Designing a minibinder against the putative prophage phiRv2 integrase

The target is the putative prophage phiRv2 integrase from Bacillota, possibly just one domain of it.

Target sequence: MQAVDCPDQVKTIYNVLFWTGIRIGELLALTLNDFDFDKCTLRINKTYTRHKKTDLIQDPKTEKSNRTISIPLFLKEDINTHISKLYDYSPDERLFNIYKDAIGYYIDKYSPIAGVHRIRVHDLRHSHASLLINLGEPPLLIQERLGHENIETTLNTYSHLYPNQQAKLADKLQQTFINSTISVR

Starting binder: MSYAEELKEAKEELRKAIEEGKPKITIFLLWGVAASIITKARSKDPEIRREYEEAAELVLEVFRR

Structure prediction before any mutation:
């Protein structure tokens, strides 16, 4: 069903990336303190990188990258399952103690199965944005969730995915007119 | 290979994986391929858009069941 040699942690990571749209560095910086189990939210306020064999936790590059996002219940349960497998650790330790290269390894391993040679971890973030657009979510909400400093970044990347809805707009205007004549009394 | 042809191929691999009952993570990765292609294309070409919209419908149907 799932790939035999894909670790459960990596599968959880892919689920988090797909269902939240966060950057891989943001995911790798997550700690238990960033997760609010009661509110089903993740706080995104730092990023993890490994530069010249040194682990770095850094503040986000922009104000909009500092954000709190909501997650669906099933994803909360997936994260809880991962946490239940961790040994005695402090809430300040990273939830996903793994390197970016290891995560990319499994994507590179499975990309030929899909018949396409170039997929990157950040493509799950594109998939998330595309899903939100198909669900009818507005660009400003997508901007906020993805942490884009400027709406222009969101629009330059994704505006071509929005369908032309001129006829639906005209229908809405017609209905608004009808409702206004009814409610004038 | 053009972006339209790449997208058609990604769509068909997605359809096949869904019909074969592949794991949801495989579906997400295949969706990522399609999303990457259309993002790189940055095109309003009706053929590219249609192929992408059809792929999106396949994925949305998986979420409904």

All structures and binding outcomes here are computed predictions, not measurements.

1. Q: The binder's loop residue Ser43 only grazes the target's His160. What does Ser43→Thr do?

A: Predicted binding is essentially unchanged, so the starting binder remains the working design. Threonine also just brushes His160, and its extra methyl group seems to find little to rest on.

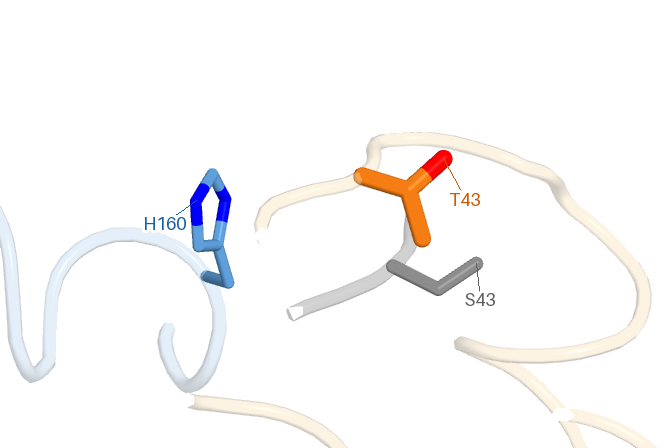
Ser43→Thr beside the target's His160, with the old side chain in gray, the new one in orange and target residues in blue. Here and below, any dashes link polar atoms that lie close in one sampled model; the text counts only contacts that most of the models share.

2. Q: Gly32, in the binder's second helix, makes a backbone hydrogen bond to the target's Ser127. How does Gly32→Thr fare?

A: Predicted binding is much stronger, and this mutant becomes the working design. Threonine packs against the target's Ile119, Asp123, Leu124 and Ser127 and hydrogen-bonds to Ser127. A side chain with both a methyl and a hydroxyl probably suits this partly greasy, partly polar space, which glycine leaves empty. Nearby, the binder's Phe28 trades the target's Trp19 for Tyr14 and Asn15, while its Tyr52 loses a hydrogen bond to Ser130.

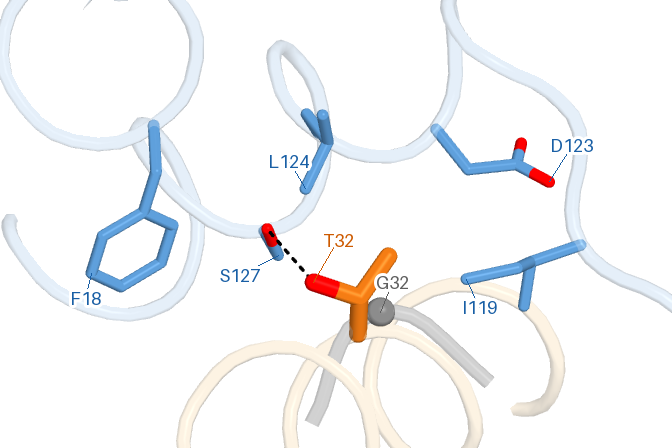
Gly32→Thr with the target's Phe18, Ile119, Asp123, Leu124 and Ser127.

3. Q: Farther along that helix, Thr39 lightly touches the target's His126, Ser130, Thr157 and His160. What happens with Thr39→His?

A: Predicted affinity is higher, and His39 joins Thr32 in the working design. The histidine packs against the target's His126. Its longer, flat side chain likely turns a glancing contact into a solid one.

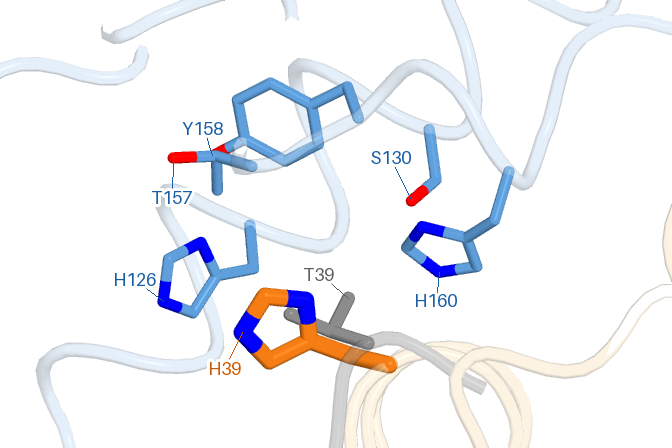
Thr39→His with the target's His126, Ser130, Thr157, Tyr158 and His160.

4. Q: Phe63, in the binder's third helix, rests against the target's Trp19. What is the effect of Phe63→Asn?

A: Predicted binding is weaker, and Phe63 stays. Asparagine makes no lasting contact with the target. The binder's Phe28 picks up Trp19 but lets go of Tyr14, Asn15 and Leu124. A small polar amide is probably a poor substitute for an aromatic ring on this hydrophobic patch.

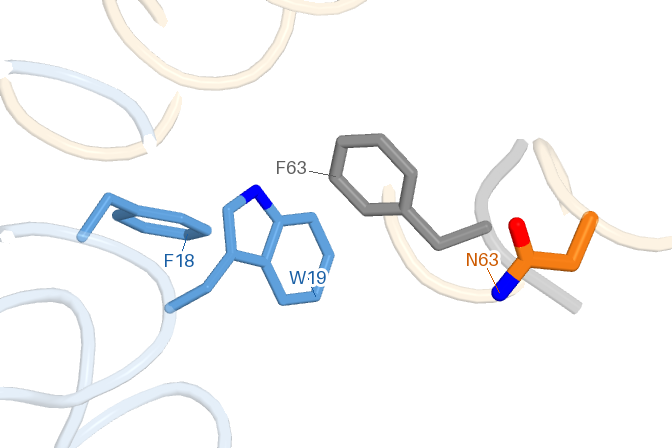
Phe63→Asn with the target's Phe18 and Trp19.

5. Q: Tyr52, also in the third helix, packs against the target's Asn134 and Leu161 and hydrogen-bonds to Asn134. What about Tyr52→Trp?

A: Predicted affinity is about the same, so tyrosine is kept. Tryptophan retains Leu161 and packs against Ser130, but loses Asn134. The larger ring appears to exchange one set of contacts for another of similar value.

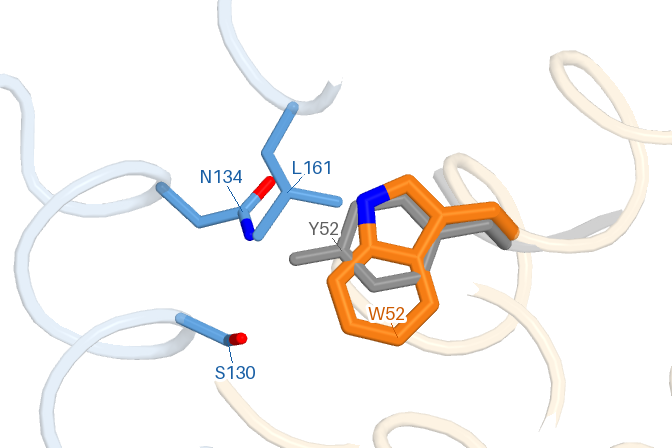
Tyr52→Trp with the target's Ser130, Asn134 and Leu161.

6. Q: The binder's Thr32 sits against the target's Ile119, Asp123, Leu124 and Ser127. With His39 now present, what does Thr32→Gly do?

A: Predicted binding is sharply reduced, and the working design keeps Thr32. The mutant cannot be placed on the target with confidence, so there are no new contacts to interpret. Together with the second mutant, this suggests that Thr32 is an anchor whose loss His39 cannot make up for.

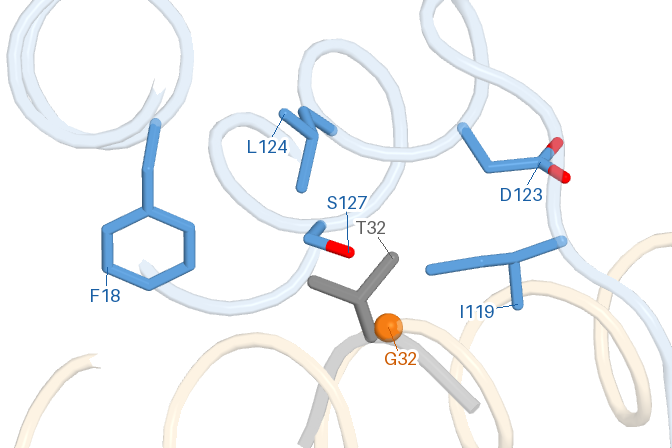
Thr32→Gly with the target's Phe18, Ile119, Asp123, Leu124 and Ser127.

7. Q: Next door, the binder's Val33 packs against the target's Ala114, Val116 and Ile119. How does Val33→Phe compare?

A: Predicted binding is effectively unchanged, and valine stays. Phenylalanine keeps Ile119 and reaches His117 in place of Ala114 and Val116. The binder's Glu13 gains a hydrogen bond to His117, while its Tyr52 loses one to Asn134. The gains and losses seem to cancel.

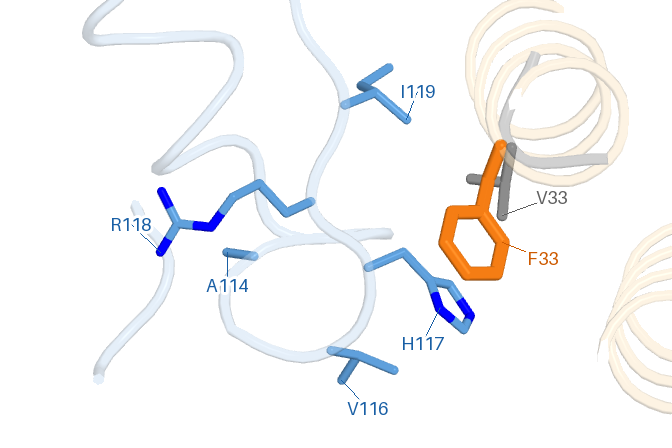
Val33→Phe with the target's Ala114, Val116, His117, Arg118 and Ile119.

8. Q: Glu6, in the binder's first helix, leans on the target's Val116. What comes of Glu6→Asn?

A: There is no clear shift in predicted affinity, so Glu6 is retained. The shorter asparagine has no consistent contact with the target, suggesting that glutamate's contact with Val116 contributes little.

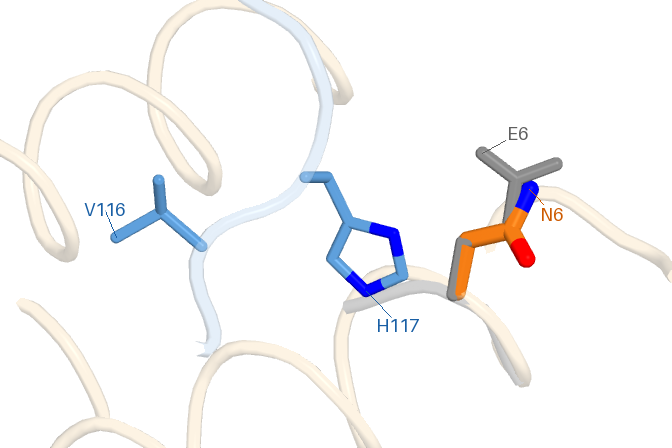
Glu6→Asn with the target's Val116 and His117.

9. Q: Leu30, in the binder's second helix, touches the target's Ala114. What does Leu30→Ile do?

A: Predicted binding holds steady, and the working design stays as it is. Isoleucine packs against the target's Met1 and Ile113 instead, and the binder's Leu29 loses its contact with Tyr110. Two equally sized hydrophobic side chains apparently serve about equally well here.

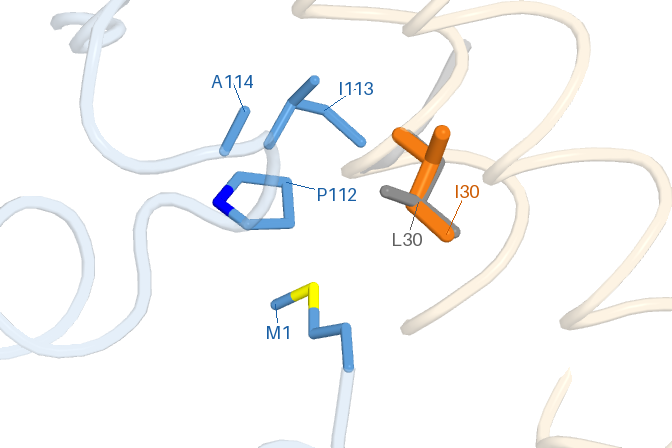
Leu30→Ile with the target's Met1, Pro112, Ile113 and Ala114.

10. Q: Back at the binder's Phe63, which lies against the target's Trp19, what happens with Phe63→Trp?

A: Predicted affinity is much as before, and phenylalanine remains. Tryptophan keeps Trp19 and adds the target's Phe18 and Leu131. Taken with the asparagine mutant, this suggests that the site favors an aromatic ring but gains nothing from a bigger one.

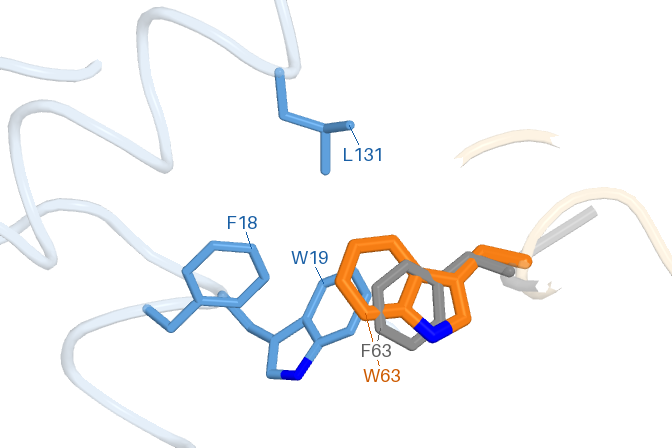
Phe63→Trp with the target's Phe18, Trp19 and Leu131.

11. Q: Val59, in the binder's third helix, makes only slight contact with the target's Leu131. How does Val59→Arg fare?

A: Predicted binding is far weaker, so Val59 stays. Arginine does pack against Leu131, but the binder's Tyr52 loses its hydrogen bond to Asn134, and its Trp31 changes how it bonds to Ser127. That Tyr52 bond also disappears without penalty in other mutants, so it is unlikely to be the whole story. More plausibly, a long, charged side chain crowds a hydrophobic spot where it has no partner for its charge.

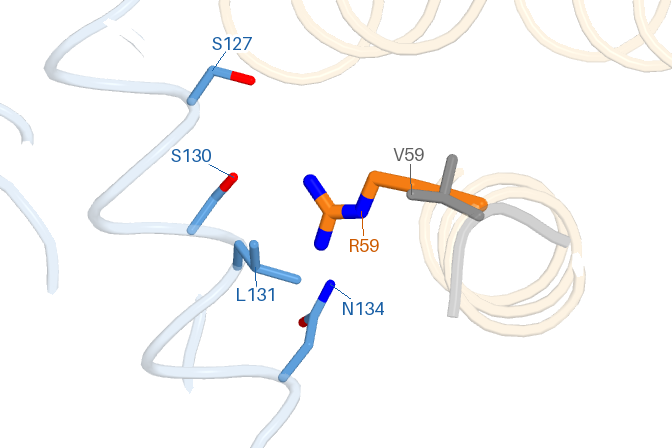
Val59→Arg with the target's Ser127, Ser130, Leu131 and Asn134.

12. Q: Ile37, in the binder's second helix, packs against the target's His117. What follows from Ile37→Val?

A: Predicted binding is about unchanged, and isoleucine is kept. One carbon smaller, valine no longer touches the target reliably, so this contact looks dispensable.

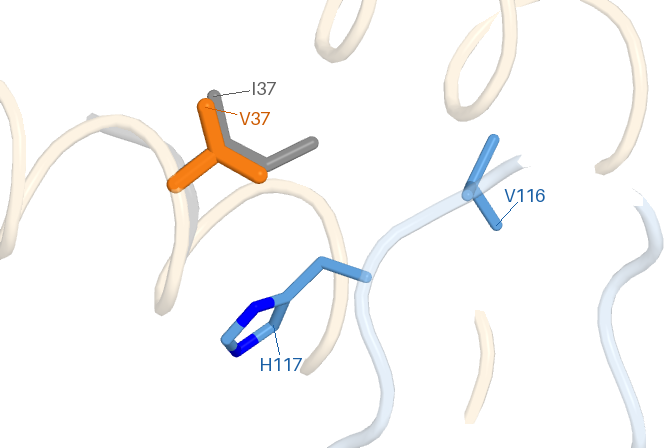
Ile37→Val with the target's Val116 and His117.

13. Q: The binder's His39 lies against the target's His126. What is the effect of His39→Asp?

A: Predicted affinity is much lower, and His39 stays. Aspartate forms a hydrogen bond to the target's His160 but gives up the packing on His126. Three other binder residues lose contacts too: Thr32 with Leu124, Tyr52 with Leu161 and Leu60 with Asn134. Of the three side chains tried here, only histidine packs firmly on His126, and aspartate may pay an added cost for bringing a negative charge into the interface.

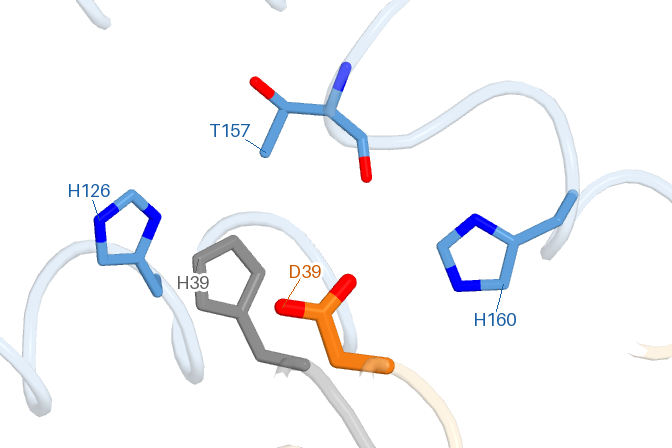
His39→Asp with the target's His126, Thr157 and His160.

14. Q: Returning to the binder's Val33 and its contacts with the target's Ala114, Val116 and Ile119, what does Val33→Gly do?

A: Predicted binding shows no real change, so valine remains. Glycine only skims His117 and Ile119, while the binder's Leu30 moves onto Val116 and its Thr26 packs against and hydrogen-bonds to Tyr110. These neighbors may compensate. With glycine, valine and phenylalanine all comparable, side-chain size seems to matter little here.

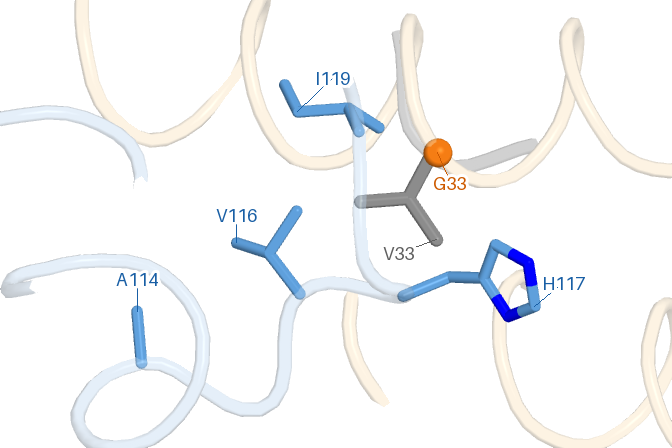
Val33→Gly with the target's Ala114, Val116, His117 and Ile119.

15. Q: Ala35, one helical turn from the binder's Thr32, packs against the target's Ser127. How does Ala35→Ser compare?

A: Predicted binding is improved, and Ser35 enters the working design. Serine keeps the contact with Ser127 and adds a hydrogen bond to the target's Ser130. The likely advantage is a hydroxyl that reaches a polar partner while adding very little bulk.

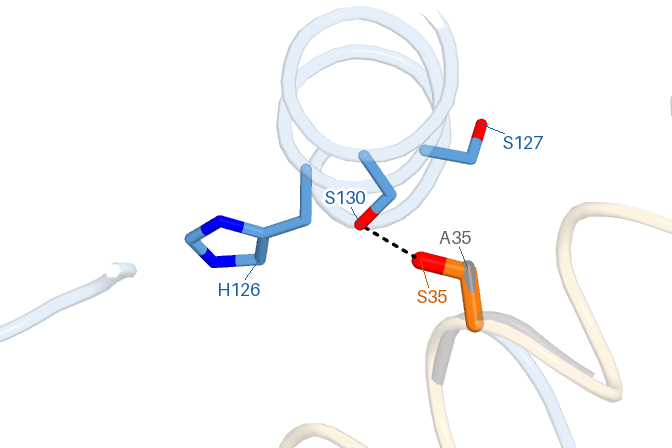
Ala35→Ser with the target's His126, Ser127 and Ser130.

The best design overall carries Gly32→Thr + Ala35→Ser + Thr39→His. Its predicted binding is much stronger than the starting binder's, and its interface is modelled with confidence.

Final binder: MSYAEELKEAKEELRKAIEEGKPKITIFLLWTVASSIIHKARSKDPEIRREYEEAAELVLEVFRR

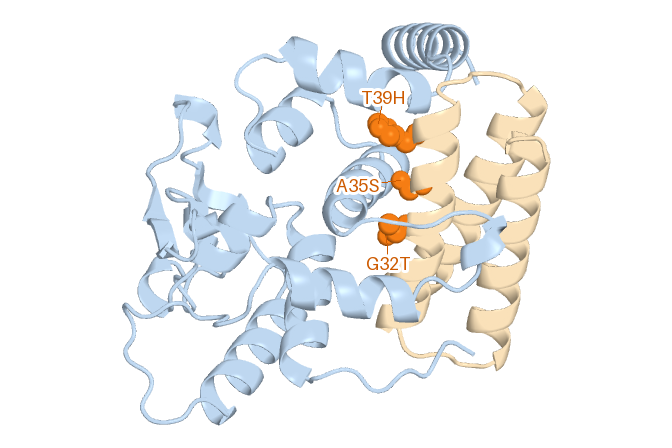
The final complex, with the target in pale blue, the binder in pale orange and the side chains that differ from the start as orange spheres.

What does this target want from a binder? Above all, the predictions favor a close fit between one face of the binder's second helix and the target's stretch from Asp123 to Ser130. That means threonine at binder position 32 to fill space and bond to Ser127, serine at 35 to bond to Ser130, and histidine at 39 to pack on His126.

Around that core, the predictions favor an aromatic residue at binder position 63 against the target's Trp19, and accept either tyrosine or tryptophan at 52 against Leu161. The binder's Ile25, Phe28, Trp31 and Leu60 add hydrophobic packing on the target's Tyr14, Phe18 and Leu131, while its Arg42 and Arg49 bond to the target's backbone, though none of these was tested by substitution.

Binder positions 6, 30, 33, 37 and 43 tolerate the substitutions tried, with no predicted gain. The choices to avoid, as modelled, are glycine at 32, aspartate at 39, arginine at 59 and asparagine at 63.